# Reviewing a nanobody against a RelE/ParE toxin

The target is a bacterial toxin of the RelE/ParE family, part of a type II toxin-antitoxin system. The binding site spans a helical face and the strand beside it.

Target sequence: MHKYTVRIADSVVKKLSKLPTDVENKIVISIESLIHNPRPHGCKKLKARDGYRVRVGDYRIIYQIIDNILTVLVLDIGHRKDIYQ

Starting nanobody: QVQLVQSGGGLVQAGGSLRLSCAASVRKFIFSIMGWYRQAPGKQRELVADILFSGDANYADSGKGRFTISRDNAKNTVYLQMNRLKPEDTAVYYCHADMAALGEPDAWGQGTQVTVSS

Structure prediction before any mutation:
């Protein structure tokens, strides 16, 4: 049974499509895991805004959790160094 | 537009097996929950099984232990292996993609008839 619904921003879908397939797949699997546990080990709360981040390799996934409607909003992904973005 | 192309189905005797296949036309289905529904005459469409991109699967009670859903992500294809078929499994089977993660309407295959004779 799925606990949370995940919604992925259009900009994130576009960014993912530009990544190597193996990297894209790992990020999608990490996003899917948020369905079962939106606060996994290693997630960190953002300092300056509402939301969380999790790390997948050299990338970070930025998301929000809306517990009262059981929804995770995936808002951004970015390379850790932000050299290419 | 996104399309789901189904294959498999047909007539089989009770106790037999069938394998259904469903291929998605575009890669964006990696963001979807893929699955199978069925509808017998005079009944409501009901979930049979669904599966995440990771391979995590969920089964309705009616087919639990007899049906196996699987996914080949390289081919954008989902399969339903149906074993030990019973006459009550007779229905039109529909491939389904839950597109909510993309903010899009669900996608459905056109359906395939499965008939299990005694």
């Amino acid at each position: 049974m799925h606990k949370y619904t995940v919604r992925i921003a259009d900009s994130v879908v576009k960014k993912l499509s530009k990544l190597p397939t193996d990297v894209e797949n790992k990020i999608v699997i990490s996003i899917e895991s948020l369905i079962h546990n939106p606060r996994p080990h290693g997630c960190k709360k953002l300092k300056a805004r509402d939301g969380y981040r999790v790390r997948v390799g050299d990338y970070r996934i930025i998301y929000q959790i809306i517990d009262n409607i059981l929804t995770v909003l995936v808002l951004d992904i970015g390379h850790r160094k932000d050299i290419y973005q | 537009q996104v399309q789901l192309v189904q294959s498999g189905g047909g007539l089989v005797q009770a106790g037999g097996s069938l394998r259904l296949s469903c291929a998605a036309s575009v890669r964006k289905f990696i963001f979807s929950i893929m699955g199978w529904y069925r509808q017998a005459p005079g009944k409501q469409r009901e979930l049979v099984a669904d599966i995440l991109f990771s391979g995590d699967a969920n089964y309705a009670d009616s087919g639990k232990g007899r049906f196996t859903i699987s996914r080949d992500n390289a081919k954008n294809t989902v399969y339903l292996q149906m074993n030990r078929l019973k006459p009550e499994d007779t229905a039109v089977y529909y491939c389904h993609a839950d597109m909510a993660a993309l903010g899009e309407p669900d996608a459905w295959g056109q359906g395939t008839q499965v008939t299990v004779s005694s």

None of these binders has been made or assayed; all structures and binding effects are predictions. Numbering is sequential along each chain, with no antibody scheme applied. Each candidate mutates the incumbent, the best design so far, and is compared with it.

## The strand and the helical face

The first candidate, A to I at position 101 in CDR3, is predicted to boost binding. Alanine packs on target I8 and hydrogen-bonds to its backbone. Isoleucine does both and also reaches target V6, probably burying more nonpolar surface. Although a backbone bond to target R7 and some CDR1 and CDR2 contacts disappear, this becomes the incumbent.

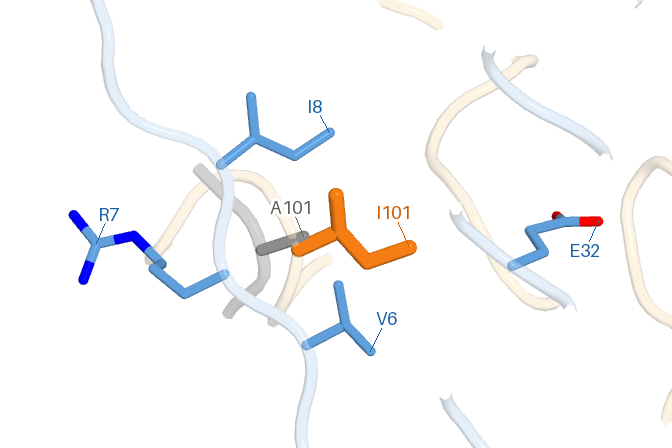
A to I at position 101 near target V6, R7, I8 and E32, with the old side chain gray, the new one orange and target residues blue. These views use one predicted model apiece and draw its polar contacts as dashes; the text goes by what most predictions agree on, which may be fewer bonds.

With L to V at position 52 in CDR2, predicted affinity falls sharply. Both side chains pack on target E32, so the contacts do not explain the loss. Leucine stays.

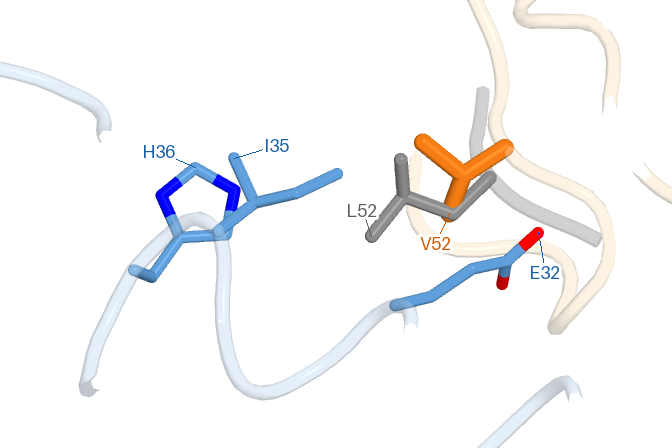
L to V at position 52, with target E32, I35 and H36.

Next, F to Y at position 53 sends computed binding down. The tyrosine gains a hydrogen bond to target N25, but its packing shifts from target I29 to V28. The new bond may not repay that shift, and phenylalanine remains.

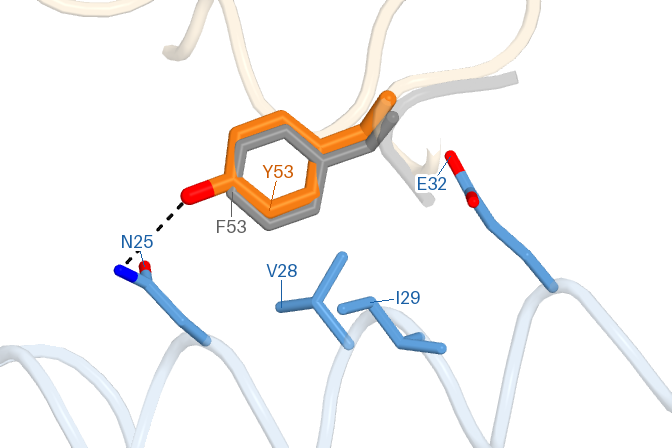
F to Y at position 53, with target N25, V28, I29 and E32.

Pairing F to R at position 31 with S to K at position 54 is predicted to diminish binding greatly. In the incumbent, F31 of CDR1 sits against target I8, L16 and V28, while S54 touches target I29 and bonds to E32. The candidate has no reliable bound arrangement. A charge in that hydrophobic patch is a plausible cause, but the two mutations cannot be judged separately.

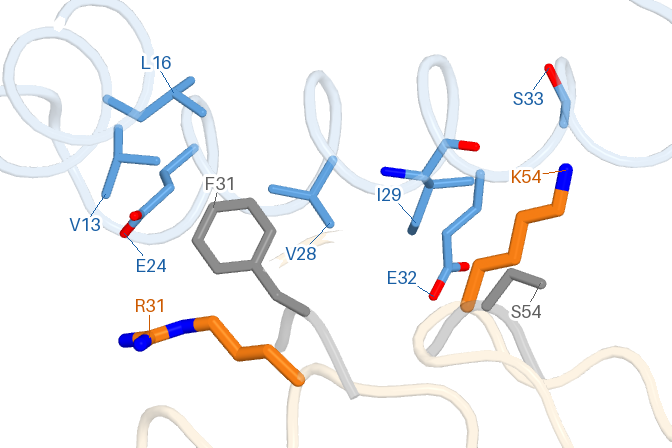
F to R at position 31 and S to K at position 54, laid onto the incumbent's pose, with target V13, L16, E24, V28, I29, E32 and S33.

For L to N at position 52, computed binding goes down steeply. Leucine rests on target E32, whereas the asparagine candidate cannot be placed with confidence. A polar group may be a poor cover for the hydrocarbon stem of that glutamate.

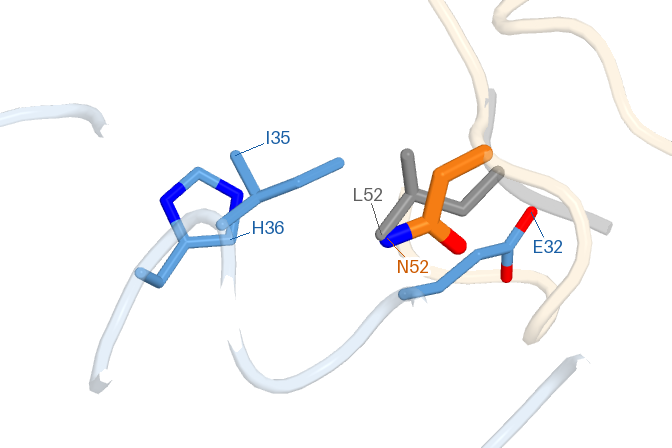
L to N at position 52, laid onto the incumbent's pose, with target E32, I35 and H36.

L to S at position 52 also brings a large fall in predicted affinity. With a small polar residue replacing leucine against target E32, the pose is again uncertain. The incumbent stands.

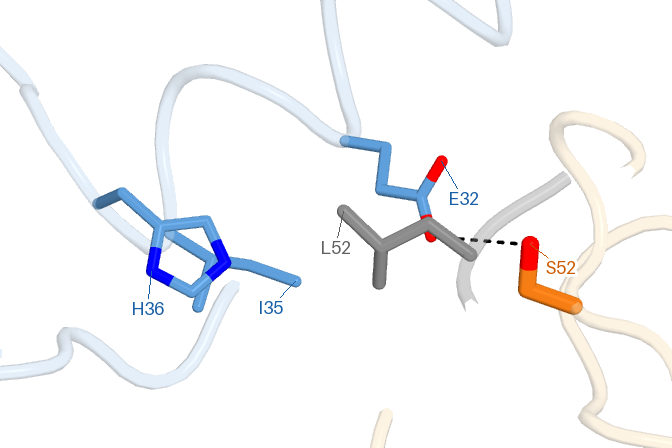
L to S at position 52, with target E32, I35 and H36.

## CDR3 and CDR1 along the strand and helices

Predicted affinity rises with A to L at position 100. Alanine only grazes target V6 and R7, but leucine takes over the packing and backbone bond with target I8 from binder I101. Binder D98 gains a salt bridge to target R7, binder M99 a backbone bond to it, and binder F31 a contact with target V13. The loop appears to settle into a better register along the strand, and the mutation is carried forward.

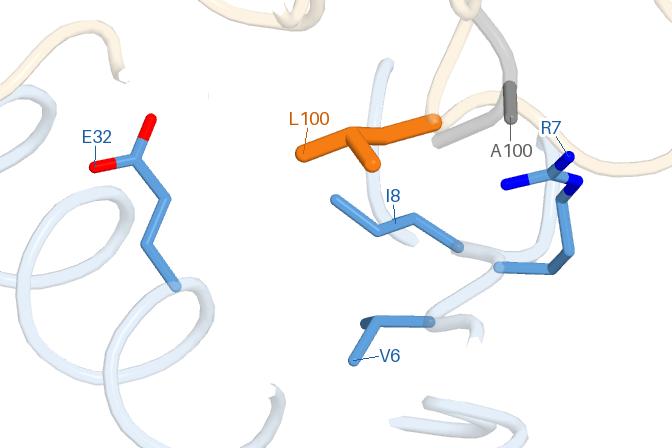
A to L at position 100, with target V6, R7, I8 and E32.

Together, I to K at position 30 and M to S at position 99 are predicted to boost binding. Lysine keeps isoleucine's packing on target E24 and V28, adds a hydrogen bond to target N25, and forms a salt bridge with E24 as binder K28 loses its own. Serine preserves the backbone bond to target R7. Lysine's nonpolar stem and charged tip seem well suited here, though neither mutation is isolated. Both join the incumbent.

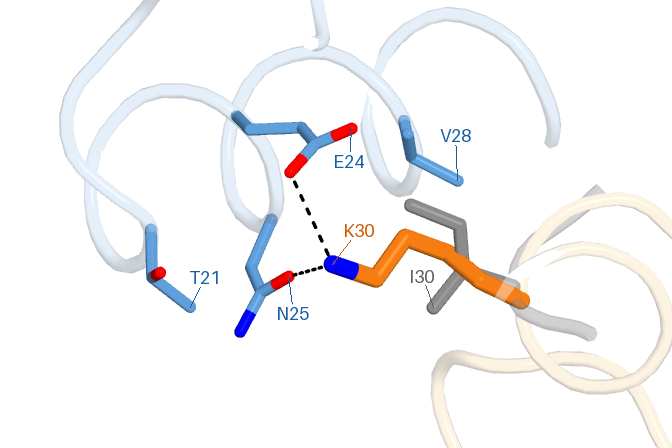
I to K at position 30, with target T21, E24, N25 and V28.

Computed binding goes up with F to L at position 31. Leucine gives up target L16 but still packs on I8, V13 and V28. Meanwhile binder K28 recovers its salt bridge with target E24, and binder S54 gains a hydrogen bond to target E32. The smaller side chain may let its neighbors seat better, and it is kept.

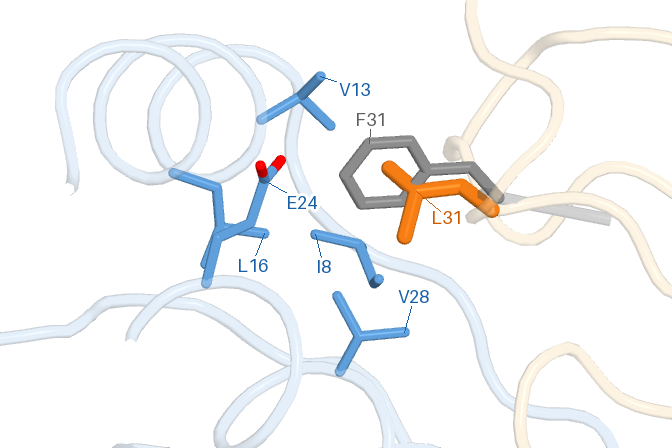
F to L at position 31, with target I8, V13, L16, E24 and V28.

When R to S at position 27 accompanies L to W at position 52, predicted affinity falls a long way. Serine loses arginine's salt bridge to target D10 and finds no lasting partner. Tryptophan spreads beyond target E32 to I35 and H36, while binder K30 leaves target V28. The lost charge, the added bulk or both could be responsible.

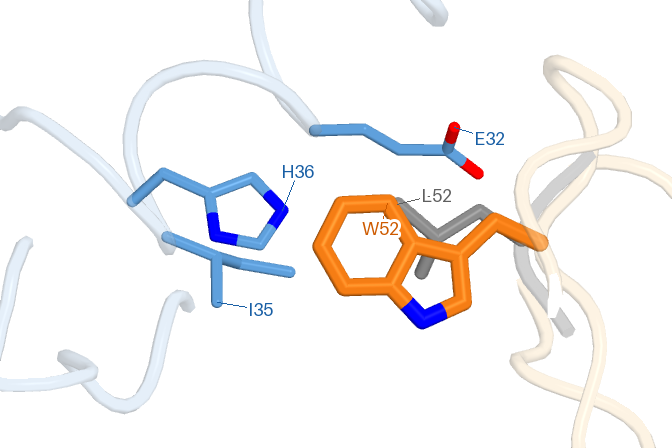
L to W at position 52, with target E32, I35 and H36.

K to F at position 30 is predicted to diminish binding. The ring packs on target E24 and V28 but cannot supply lysine's salt bridge to E24 or its hydrogen bond to target N25. Binder R27 and K28 also lose their salt bridges, and binder L31 leaves target I8. New CDR2 contacts with target H2 evidently do not compensate, so lysine stays.

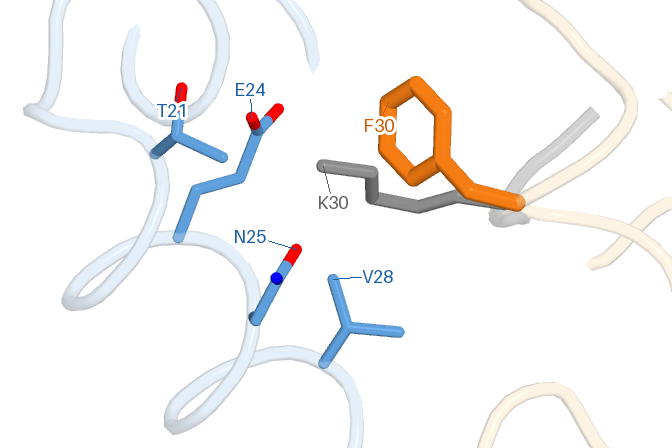
K to F at position 30, with target T21, E24, N25 and V28.

## CDR2 against the helix

On the current incumbent, L to V at position 52 leaves computed binding about level. Valine packs on target E32, as leucine does. Its earlier heavy penalty does not recur, perhaps because the revised CDR1 and CDR3 now hold the pose. Leucine is retained.

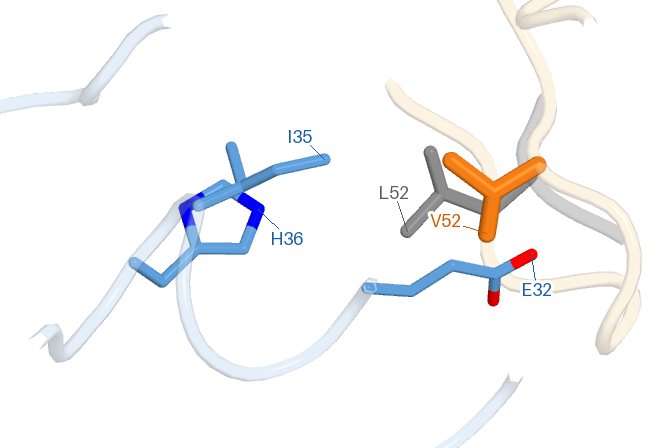
L to V at position 52, with target E32, I35 and H36.

Predicted affinity is essentially unchanged by L to F at position 52. The ring keeps the contact with target E32 and extends to H36, but the extra reach earns it no place in the incumbent.

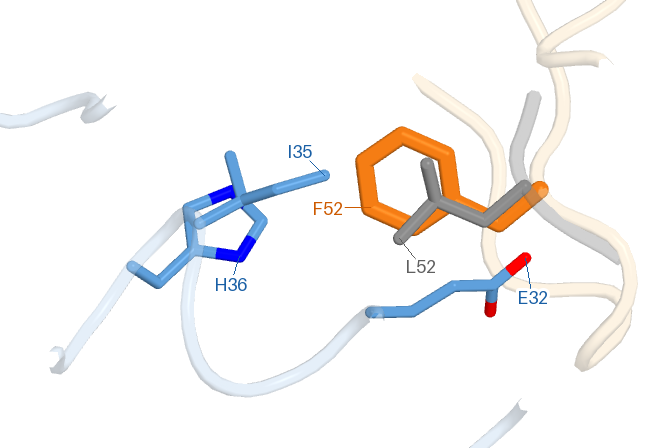
L to F at position 52, with target E32, I35 and H36.

Combining L to Y at position 52 with I to L at position 101 takes computed binding down. Tyrosine keeps target E32 and adds packing and a hydrogen bond at H36. Either residue at position 101 touches target V13. Binder L102 gains target A9, while binder S54 loses a hydrogen bond to E32. Neither mutation can be blamed alone, and both are dropped.

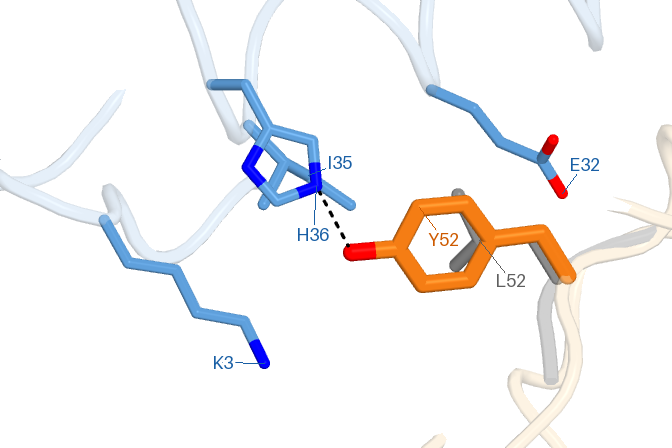
L to Y at position 52, with target K3, E32, I35 and H36.

L to I at position 52 makes little difference to predicted affinity. Packing on target E32 persists, and the incumbent stays. Binder S54 loses the same hydrogen bond here, so that loss alone probably does not explain the previous result.

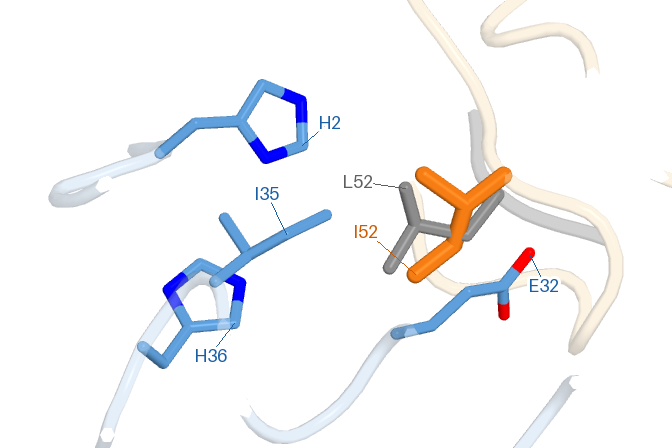
L to I at position 52, with target H2, E32, I35 and H36.

Computed binding holds roughly steady when F to Y at position 53 is revisited. Tyrosine again hydrogen-bonds to target N25, now while preserving all of phenylalanine's packing on N25, V28 and I29. Keeping I29 may be why the earlier penalty vanishes, but without a gain phenylalanine remains.

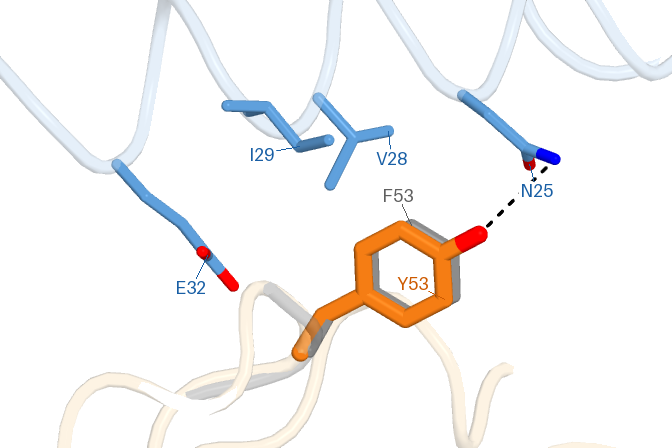
F to Y at position 53, with target N25, V28, I29 and E32.

With F to V at position 53, predicted affinity falls. Valine keeps the backbone bond to target E32 and packs on V28 and E32, but no longer reaches N25 or I29. Binder K30 also loses target V28, and binder L31 loses target I8. A ring seems to span this stretch of helix better.

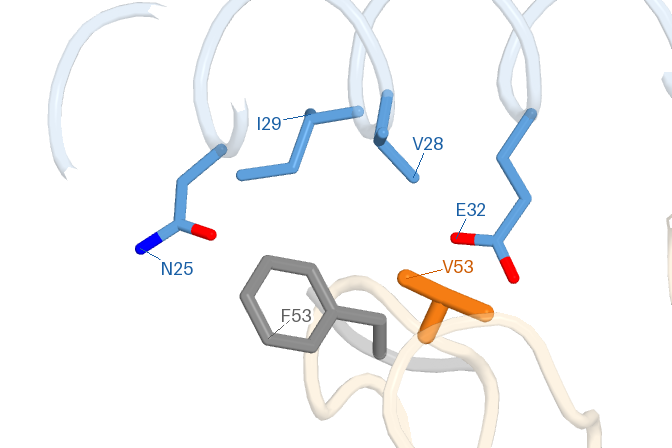
F to V at position 53, with target N25, V28, I29 and E32.

## The assembled interface

The best design is the incumbent carrying K30, L31, S99, L100 and I101. Its modelled interface is confident, and it is predicted to bind far better than the starting nanobody.

Its sequence: QVQLVQSGGGLVQAGGSLRLSCAASVRKFKLSIMGWYRQAPGKQRELVADILFSGDANYADSGKGRFTISRDNAKNTVYLQMNRLKPEDTAVYYCHADSLILGEPDAWGQGTQVTVSS

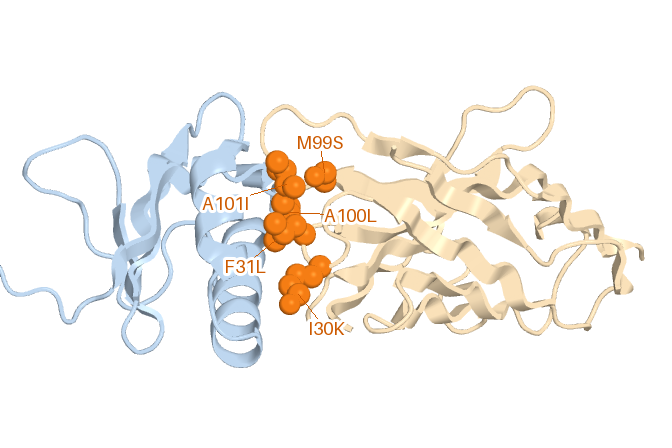
The whole complex, with the target pale blue, the binder pale orange and side chains that differ from the start as orange spheres.

The predictions favor a hydrophobic center: binder L31 on target I8, V13 and V28, L100 on target V6 and I8, and I101 on target V13. Leucine is preferred to phenylalanine at position 31, and larger aliphatic residues to alanine at 100 and 101. Backbone bonds from binder S99, L100 and L102 hold CDR3 along target R7 and I8.

Complementary charges surround that center. Binder R27 pairs with target D10, K28 and K30 with target E24, D50 with target K3, and D98 with target R7. Of these, only K30 is probed alone, and the predictions favor it over phenylalanine.

In CDR2, they favor an aromatic ring at position 53 that reaches target N25, V28 and I29, beside S54 bonding to target E32. Position 52 suits a nonpolar residue against E32: leucine is the consistent choice, with valine, isoleucine and phenylalanine comparable in the best design. The predictions argue against small polar residues at 52, at least in the early design, and against shrinking 53 to valine. They give no support for adding bulk to reach target H36, and they discourage introducing positive charges at 31 and 54 together.